# Editing an antibody Fv against a bacterial RHS repeat domain-containing protein

The surface this antibody covers is a run of strands and connecting loops on a bacterial RHS repeat domain-containing protein. It mixes small and branched hydrophobic side chains with arginines and glutamates.

Target sequence: DGRRQRYRYNAADELIAREDADGRETTYAYDRDGRLASIRVPATEHAPALVERYRWLADGRLASAGGADCEVRYT

Starting Fv: VH: QVQLVQSGAEVKKPGASVKVSCKASGYTFTNYYIHWVRQAPGQGLEWMGYIFPISGKTSYHQNFKDRVTMTRDTSISTAYMELSRLRSDDTAVYYCARESNSADSVAAWDIWGQGTTVTVSS VL: DIVMSQSPSSLSASVGDRVTITCKSSQSLLESLEKLDLLAWYQQKPGKSPKLLIYWASSRESGVPDRFSGSGSGTDFTLTISSLQPEDFATYYCQQDQYLPTFGQGTKLEIK

The two are predicted to dock like this:
């Protein structure tokens, strides 16, 4: 119906923001190695905020997700 | 250095409008949400809304949505908050605050402007 | 709006005291898939803007002395100043950002 998503990138061509069809912005942050380190969506009157954090091992495997101290391995 | 510098104090009559500016320096202005918060004399902090500068998208608290407009000018790294139809109970200090987009502190409001006093009186 | 209830509303204390301020939210601030409370603590001195002390309930902002610590999860949160210094007399606010942002009413910490 004319709605569309918009995407914003930094100078390194990494996605830093996405606007969904209802206007919510999702933002993305990266660690020093260029790997996705966090996702943020602010709260609205209809939905709570979302924050997800990711930490990566040196070999590229995911060490943890969600900001918890627990370690989760993905292979 | 990262900072937000706001425009100077304003004295207004009831029914007028005020537009407060918030100039960012030391970081990439477009990548961080800017929140607006006010504080009436002797009172606590009241969230008014935010703007995301790259898109210009805003969200306003219900109490202000009919009277507030938040804008920005990315060419001068400046956010604005305009409040119309001022009443005496709009007398307050108005703050802008940056929401961090750093992985180490995402969602934290780490930088605040110095505040802009708006006095509404007859 | 989510109500953030601080206790006490005011407090008198001496330099060197250990001070505890509590903040209770009307709803849990945890998302179902996360253990990260979007809960912050601010210090505000008269005539100055708020200064971030703690975010994510327990993470200390850069440059904040380590006598400030935050704890708690879900609905009940605590700010602790382990040994009060003269520069710590101020008003303290908690703030949640899991929902549309709201602040506690503030706790005024005064010199005894």
């Amino acid at each position: 119906d004319g709605r569309r998503q918009r995407y914003r990138y930094n100078a390194a061509d990494e996605l830093i923001a996405r606007e969904d069809a209802d206007g919510r912005e999702t933002t993305y942050a990266y660690d020093r190695d260029g790997r996705l380190a966090s996702i943020r969506v602010p709260a609205t009157e209809h939905a709570p905020a979302l924050v997800e954090r990711y930490r990566w091992l040196a070999d590229g495997r995911l060490a943890s997700a969600g900001g918890a101290d627990c370690e989760v391995r993905y292979t | 250095q990262v900072q937000l510098v706001q425009s100077g104090a304003e004295v207004k009559k009831p029914g007028a409008s005020v537009k407060v500016s918030c100039k960012a320096s030391g970081y990439t202005f477009t990548n961080y949400y800017i929140h607006w918060v006010r504080q009436a004399p002797g009172q606590g902090l009241e969230w008014m809304g935010y703007i995301f500068p790259i898109s210009g998208k805003t969200s306003y608290h219900q109490n202000f949505k009919d009277r507030v407009t938040m804008t920005r000018d990315t060419s001068i790294s400046t956010a604005y908050m305009e409040l119309s139809r001022l009443r005496s109970d709009d007398t307050a200090v108005y703050y802008c605050a940056r929401e961090s987009n750093s992985a180490d502190s995402v969602a934290a409001w780490d930088i605040w402007g110095q505040g802009t006093t708006v006095t509404v009186s007859s | 709006d989510i109500v953030m209830s601080q206790s006490p509303s005011s407090l008198s204390a001496s330099v060197g005291d250990r001070v505890t301020i509590t903040c209770k939210s009307s709803q849990s601030l945890l998302e179902s898939l996360e253990k990260l409370d979007l809960l912050a603590w601010y210090q505000q001195k008269p005539g100055k803007s708020p200064k971030l002390l703690i975010y994510w309930a327990s993470s200390r902002e850069s440059g904040v002395p380590d006598r400030f610590s935050g704890s708690g999860s879900g609905t009940d949160f605590t700010l602790t100043i382990s040994s009060l210094q003269p520069e710590d007399f101020a008003t303290y606010y908690c703030q949640q950002d899991q929902y549309l942002p709201t602040f506690g009413q503030g706790t005024k910490l005064e010199i005894k």

All structures and outcomes here are computed rather than measured, with each effect judged by comparing how predicted interfaces score. Binder residues carry HC (heavy chain) or LC (light chain), and residues without a prefix belong to the target. Numbering is sequential along each chain. Each variant is compared with the parent, the best design up to that point.

## HC Ala107Arg with LC Glu34Gln, Leu38Trp and Tyr99Met

Predicted affinity decreases sharply with these edits. The variant cannot be placed reliably, so only the parent's contacts offer clues. HC Ala107 lies against Arg40, where another arginine would plausibly be crowded and repelled. LC Glu34 and LC Leu38 meet Val51, and LC Tyr99 covers Pro48, so any of these replacements could contribute.

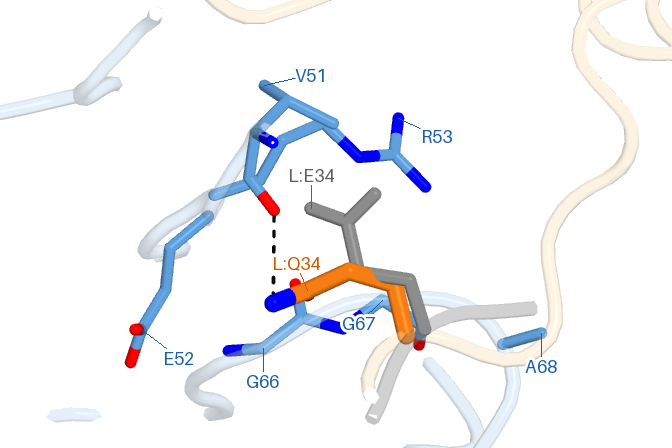
LC Glu34Gln, with the old side chain gray and the new one orange, beside target Val51, Glu52, Arg53 and Gly66 in blue. Here and below, any dashes link polar atoms that lie close in one sampled model; the text counts only contacts that most of the models share.

## HC Phe52Leu and Ala103Pro with LC Gln98Ala

This variant is predicted to bind more tightly and becomes the parent. In CDR-H3, HC Ala103 only grazes the target, whereas proline rests on Ala29 and Ala37. Its ring may fill the space over these small side chains while stiffening the loop.

HC Leu52 keeps Glu25 and Thr27 but gives up Ala17. LC Ala98 loses the glutamine's side-chain hydrogen bond to Ala49 and retains the one between backbones. No single edit can take the credit.

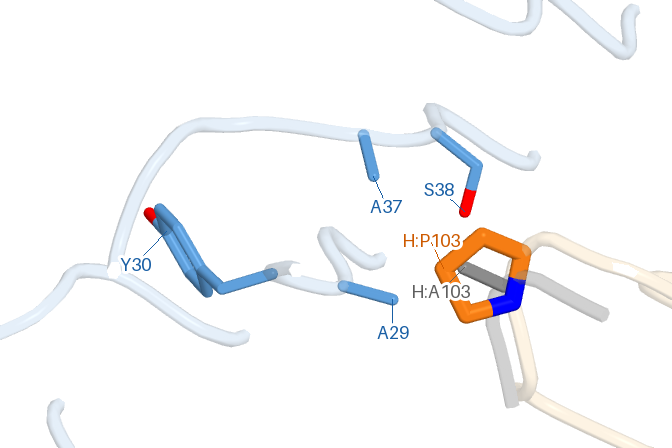
HC Ala103Pro with target Ala29, Tyr30, Ala37 and Ser38.

## HC Ser55Asp and Glu99Ala

The pair is inferior by the score and is dropped. HC Ser55, in CDR-H2, hydrogen-bonds to Glu25; aspartate loses that bond and brings negative charge close to Glu19 and Glu25. Alanine at HC 99 removes a salt bridge to Arg40. Both changes look electrostatically costly.

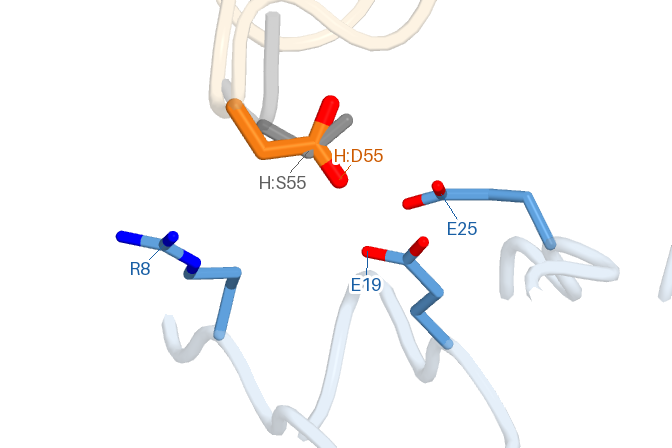
HC Ser55Asp among target Arg8, Glu19 and Glu25.

## HC Val106Ile with LC Leu33Ile

Predicted affinity increases, and both edits are carried forward. With an extra carbon, HC 106 shifts its packing from Arg40 to Val51 while keeping Arg53. In CDR-L1, LC Leu33 hardly reaches Leu50, but isoleucine settles against Leu50 and Glu52. HC Asn101 also gains a backbone hydrogen bond to Ser38. A closer fit along the strand from Leu50 to Arg53 is a reasonable inference.

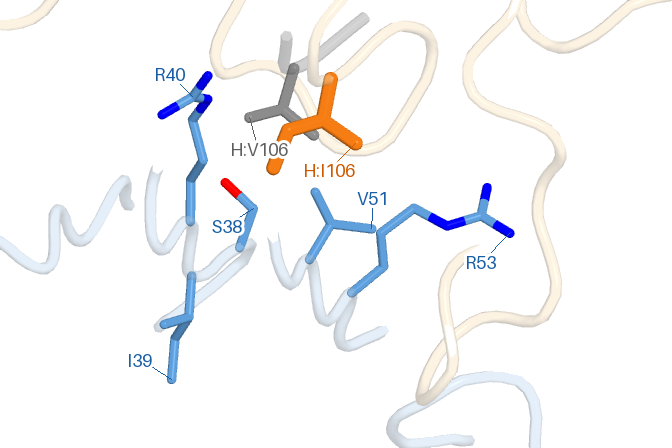
HC Val106Ile near target Ser38, Arg40, Val51 and Arg53.

## HC Tyr33Leu and Asn101Ile

These edits are predicted to be tolerated, with no clear change, and the parent stays. In CDR-H1, HC Leu33 keeps the tyrosine's contact with Pro42 but loses Thr27. HC Ile101, like asparagine, lies on Ala29 and bonds to Ser38 through its backbone, which may explain why the side chain's polarity matters little.

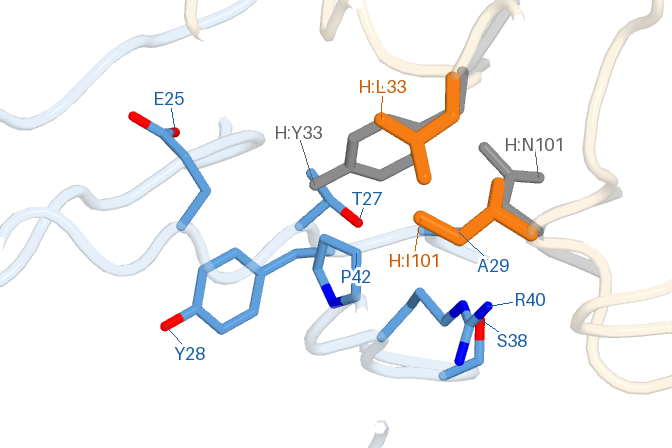
HC Asn101Ile and Tyr33Leu with target Thr27, Ala29, Ser38 and Pro42.

## HC Pro103Ala and Ile106Ala with LC Glu34Phe

The variant is predicted to bind far more weakly and is set aside. Its binding arrangement is uncertain. In the parent, LC Glu34 forms a salt bridge with Arg53 and hydrogen-bonds to the backbones of Arg53 and Gly66, none of which a phenyl ring can do. The alanines trim HC side chains that also touch Arg53, so all three edits may weaken the same patch.

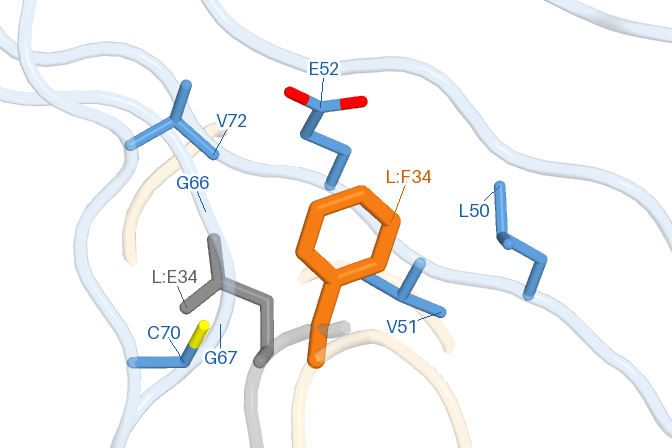
LC Glu34Phe beside target Leu50, Val51, Glu52 and Gly66.

## HC Pro103Glu with LC Glu31Trp and Trp56Tyr

This combination is predicted to be severely damaging and is not kept. No dependable complex emerges. The parent's LC Glu31 lies along Leu50 and Val51 and hydrogen-bonds to the Val51 backbone, a role that bulky tryptophan is unlikely to fill. HC Pro103 and LC Trp56 both rest against Arg53, so their replacement may matter too.

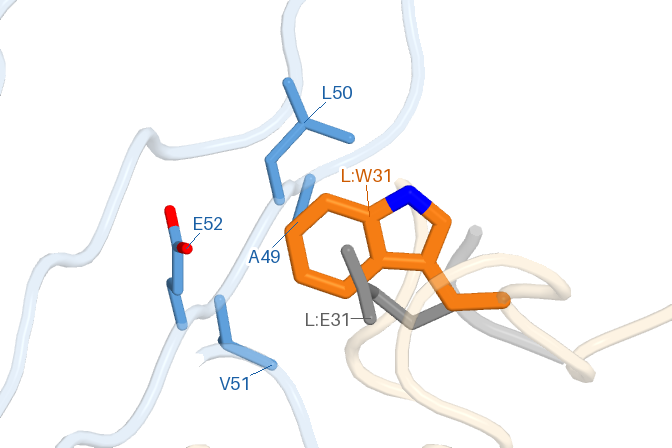
LC Glu31Trp laid onto the parent's pose, with target Ala49 to Glu52.

## HC Ser55Thr, Glu99Tyr and Asn101Tyr

By the score this variant is far inferior, so the parent stands. Its placement is too uncertain to read new contacts. Tyrosine at HC 99 removes the charge that pairs with Arg40, and two new rings may crowd CDR-H3. Threonine at HC 55 retains a hydroxyl, but whether it still reaches Glu25 is unknown.

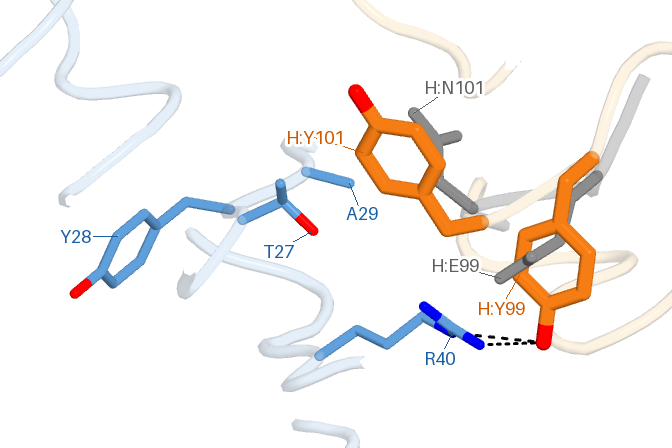
HC Asn101Tyr and Glu99Tyr with target Thr27, Tyr28, Ala29 and Arg40.

## HC Ile54Gln and Ile106Val with LC Leu100Lys

Predicted affinity decreases greatly, and the edits are discarded. HC Gln54 gains a hydrogen bond to the Ile16 backbone but loses isoleucine's packing on Arg8. LC Lys100 trades packing on Thr44 and Glu45 for a salt bridge with Glu45, while HC Val106 keeps the same partners. Polar groups must shed water to pair up, so the new bonds may not repay the lost packing.

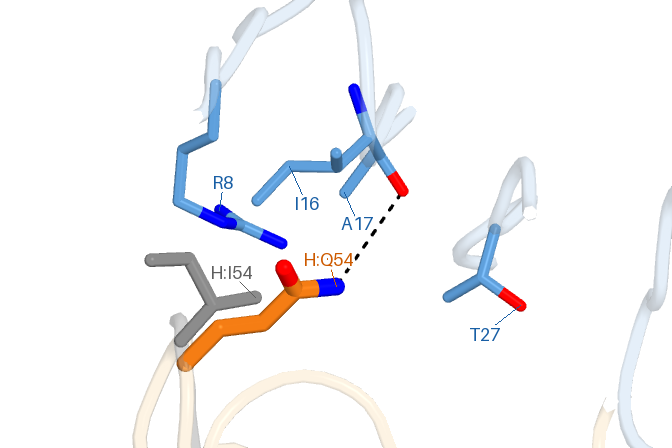
HC Ile54Gln near target Arg8, Ile16, Ala17 and Thr27.

## HC Glu99Arg with LC Leu38Phe, Ala98Val and Tyr99Ser

Much weaker binding is predicted, and the parent is retained. The variant has no trustworthy modelled position. Reversing the charge at HC 99 probably turns attraction to Arg40 into repulsion. The LC edits also remove the ring covering Pro48 and add bulk near Ala49, so the reversal is only one candidate cause.

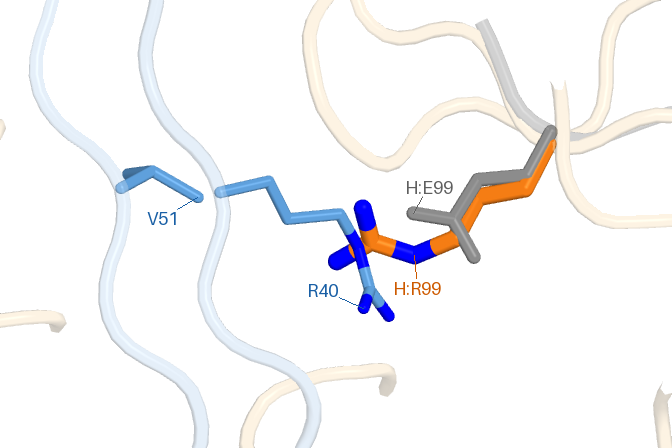
HC Glu99Arg superimposed on the parent's pose, with target Arg40 and Val51.

## HC Lys57Arg with LC Glu31Trp and Trp56Asp

These edits are predicted to be highly damaging and go no further. The new contacts cannot be established. In the parent, HC Lys57 pairs with Glu19 and bonds to the Gly23 backbone; arginine keeps the charge but alters the geometry. LC Asp56 lacks the broad ring that meets Arg53. LC Glu31Trp again accompanies a large loss, though it is never tested alone.

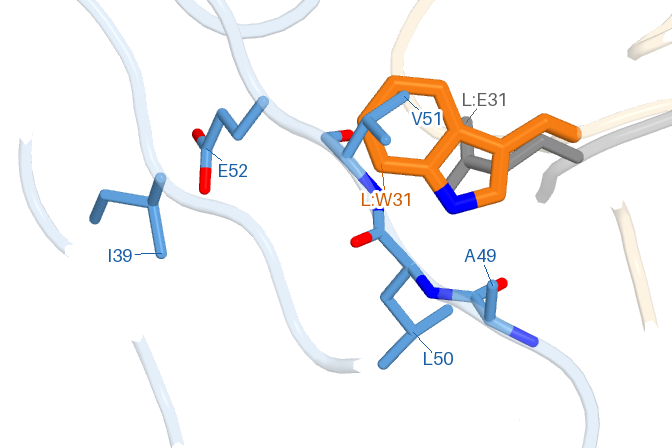
LC Glu31Trp placed on the parent's pose, with target Ile39 and Ala49 to Glu52.

## HC Tyr32Asn, Asn101Ile, Ser102Thr and Ser105Asn

This set is superior by the score and becomes the parent. The edited residues' contacts do little to explain why: HC 32 and HC 105 have no stable target partner before or after, HC Thr102 just brushes Ser38, and HC Ile101 preserves the contacts with Ala29 and Ser38.

Nearby, however, HC Thr30 now meets Ile16, and HC Asn31 packs against Ile16 and Thr27. The benefit may be indirect, arising from how CDR-H1 sits.

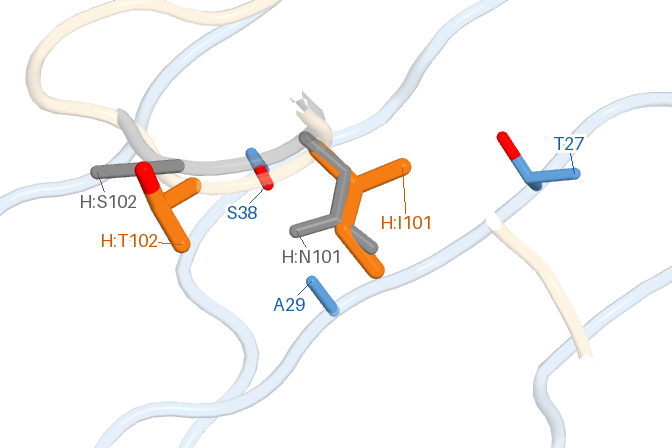
HC Asn101Ile and Ser102Thr beside target Thr27, Ala29 and Ser38.

## HC Pro103Leu with LC Trp56Met

Predicted affinity decreases steeply, and neither edit is kept. HC Pro103 touches Ala37, Ser38 and Arg53, whereas leucine holds only Ala37. LC Met56 still reaches Arg53 but lacks an aromatic face, which often suits arginine. CDR-H1 also loses contacts, suggesting a disturbance beyond the edited sites.

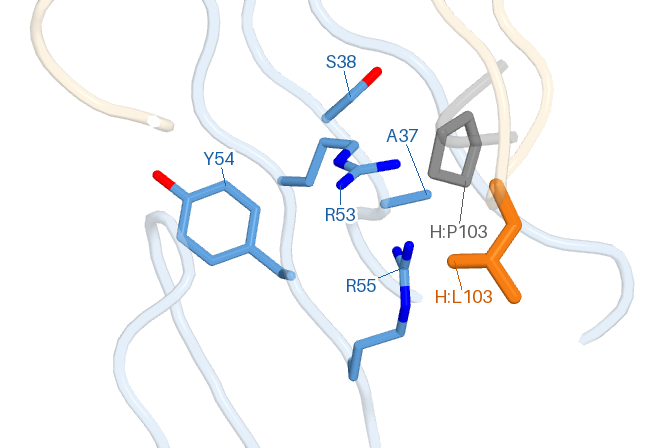
HC Pro103Leu with target Ala37, Ser38 and Arg53.

## HC Leu52Tyr with LC Leu38Asp and Asp97Gly

The variant is far inferior by the score and is dropped. Glycine at LC 97 gives up a salt bridge to Arg40, while LC Asp38 forms a new one. HC Tyr52 adds contact with Ala17, but CDR-H1 loses its packing on Ile16 and Thr27. The relocated acid may be a poor substitute, or the larger ring may displace the neighbouring loop.

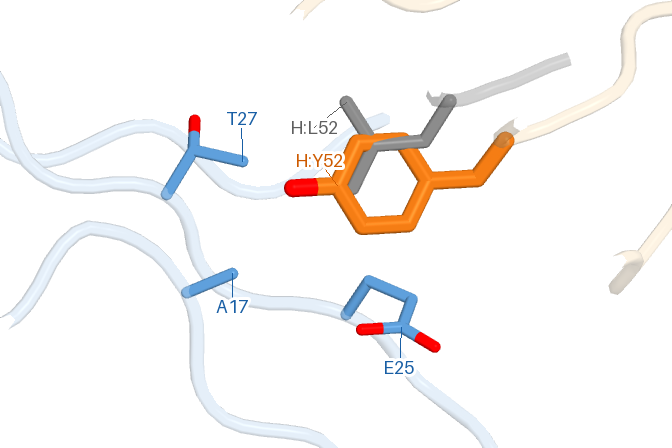
HC Leu52Tyr near target Ala17, Glu25 and Thr27.

## HC Tyr33Phe, Ile101Asn, Thr102Ser and Pro103Arg

Predicted affinity is essentially unchanged, and the parent remains. HC Phe33 loses the hydrogen bond to the Glu25 backbone but covers Thr27 and Pro42. The reversions at HC 101 and HC 102 leave their contacts intact. HC Arg103 keeps Ala37 and Arg53 and adds a bond to the Tyr54 backbone, perhaps offsetting repulsion from Arg53. Proline is thus not the only workable residue there.

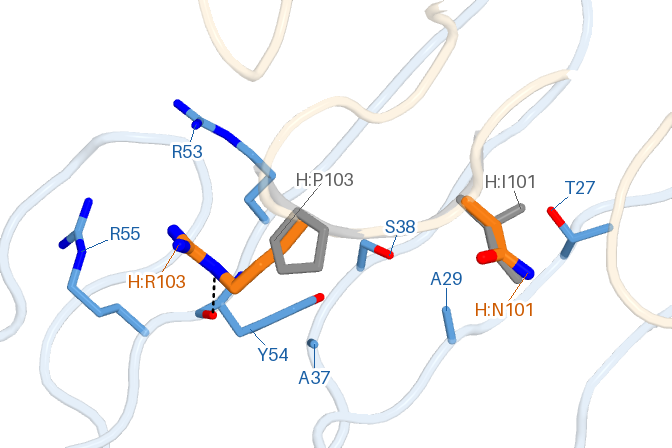
HC Pro103Arg and Ile101Asn with target Ala29, Ala37, Ser38, Arg53 and Tyr54.

## HC Tyr33Asp and Glu99Thr with LC Asp97Asn and Tyr99Lys

Together these are predicted to be very damaging, and none is adopted. HC Thr99 and LC Asn97 forfeit the salt bridges to Arg40. HC Asp33 makes a replacement but abandons Glu25 and Pro42, while LC Lys99 still touches Pro48. Again, an acid supplied from elsewhere does not appear to compensate.

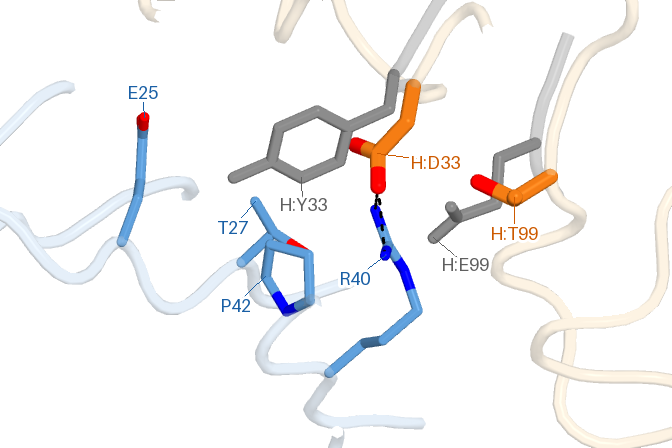
HC Tyr33Asp and Glu99Thr among target Glu25, Thr27, Arg40 and Pro42.

## HC Ile101Asn with LC Glu31Asn, Ile33Leu and Glu34Phe

This variant is predicted to bind much more weakly and is set aside. LC Asn31 loses the bond to the Val51 backbone, and LC Leu33 lets go of Leu50 and Glu52. LC Phe34 finds new packing and a backbone bond to Ala68 but sacrifices the Arg53 salt bridge. With HC Asn101 also slipping from Ala29 and Ser38, both CDR-L1 and CDR-H3 seem to shift.

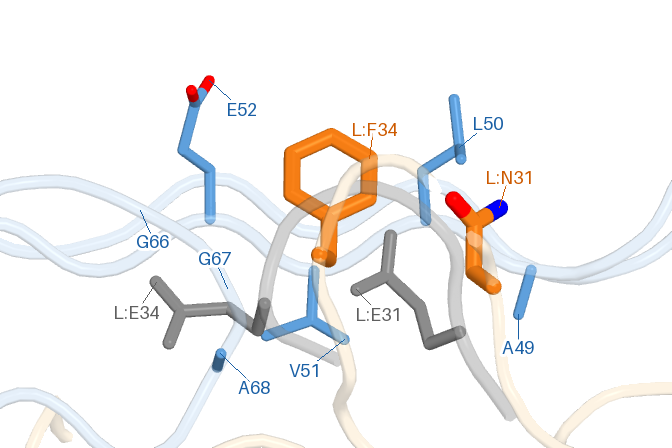
LC Glu34Phe and Glu31Asn with target Ala49 to Glu52 and Gly66 to Ala68.

## LC Glu31Asp and Ile33Leu

Predicted affinity decreases sharply, leaving the parent in place. LC Asp31 keeps the charge but is a carbon shorter and no longer bonds to the Val51 backbone. LC Leu33 loses Leu50 and only skims Glu52. Both edits are chemically conservative, which suggests that reach or branching matters here, although their effects cannot be separated.

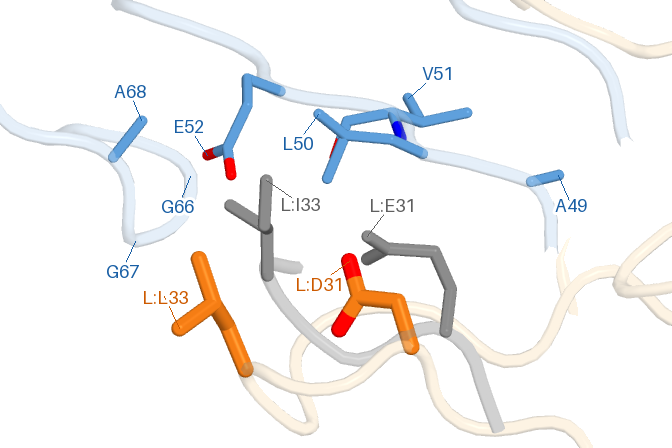
LC Ile33Leu and Glu31Asp beside target Ala49 to Glu52 and Gly66 to Ala68.

## The resulting design

The best design carries HC Tyr32Asn, Phe52Leu, Asn101Ile, Ser102Thr, Ala103Pro, Ser105Asn and Val106Ile, with LC Leu33Ile and Gln98Ala. It is far superior to the start by the score, and its interface is predicted with moderate confidence.

Final Fv: VH: QVQLVQSGAEVKKPGASVKVSCKASGYTFTNNYIHWVRQAPGQGLEWMGYILPISGKTSYHQNFKDRVTMTRDTSISTAYMELSRLRSDDTAVYYCARESITPDNIAAWDIWGQGTTVTVSS VL: DIVMSQSPSSLSASVGDRVTITCKSSQSLLESIEKLDLLAWYQQKPGKSPKLLIYWASSRESGVPDRFSGSGSGTDFTLTISSLQPEDFATYYCQQDAYLPTFGQGTKLEIK

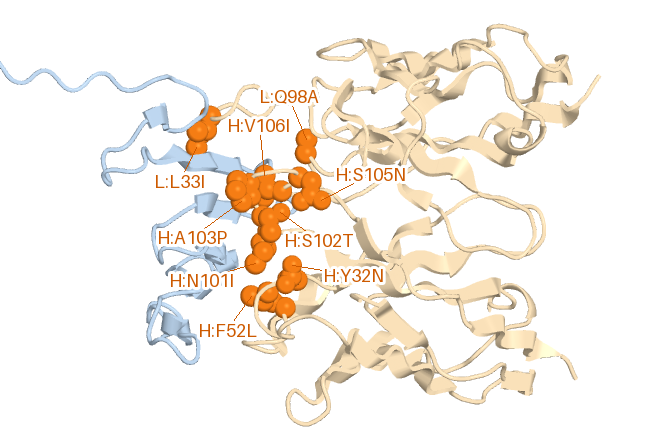
The whole final complex, with the target pale blue, the binder pale orange and side chains that differ from the start as orange spheres.

## What this target wants from a binder

Every variant combines edits, so preferences at single positions are inferences. The predictions favor acids at HC 99 and LC 97 to hold Arg40. Along the strand from Leu50 to Arg53, they favor glutamates at LC 31 and LC 34 that reach the target backbone, isoleucines at LC 33 and HC 106, and tryptophan at LC 56. HC 103 does best with a residue that meets both Ala37 and Arg53, as proline and arginine do.

Around Arg8, Ile16 and Glu25, the favored arrangement is aliphatic side chains at HC 52 and HC 54, serine at HC 55, and a closely seated CDR-H1. There is more freedom at HC 33, where tyrosine, phenylalanine or leucine can cover Pro42, and at HC 101, which accepts asparagine or isoleucine.

The predictions disfavor removing or relocating the acids at Arg40, adding positive charge beside it, placing an acid near Glu19 and Glu25, shortening or enlarging LC 31, and trading hydrophobic packing for polar contacts at HC 54 and LC 100.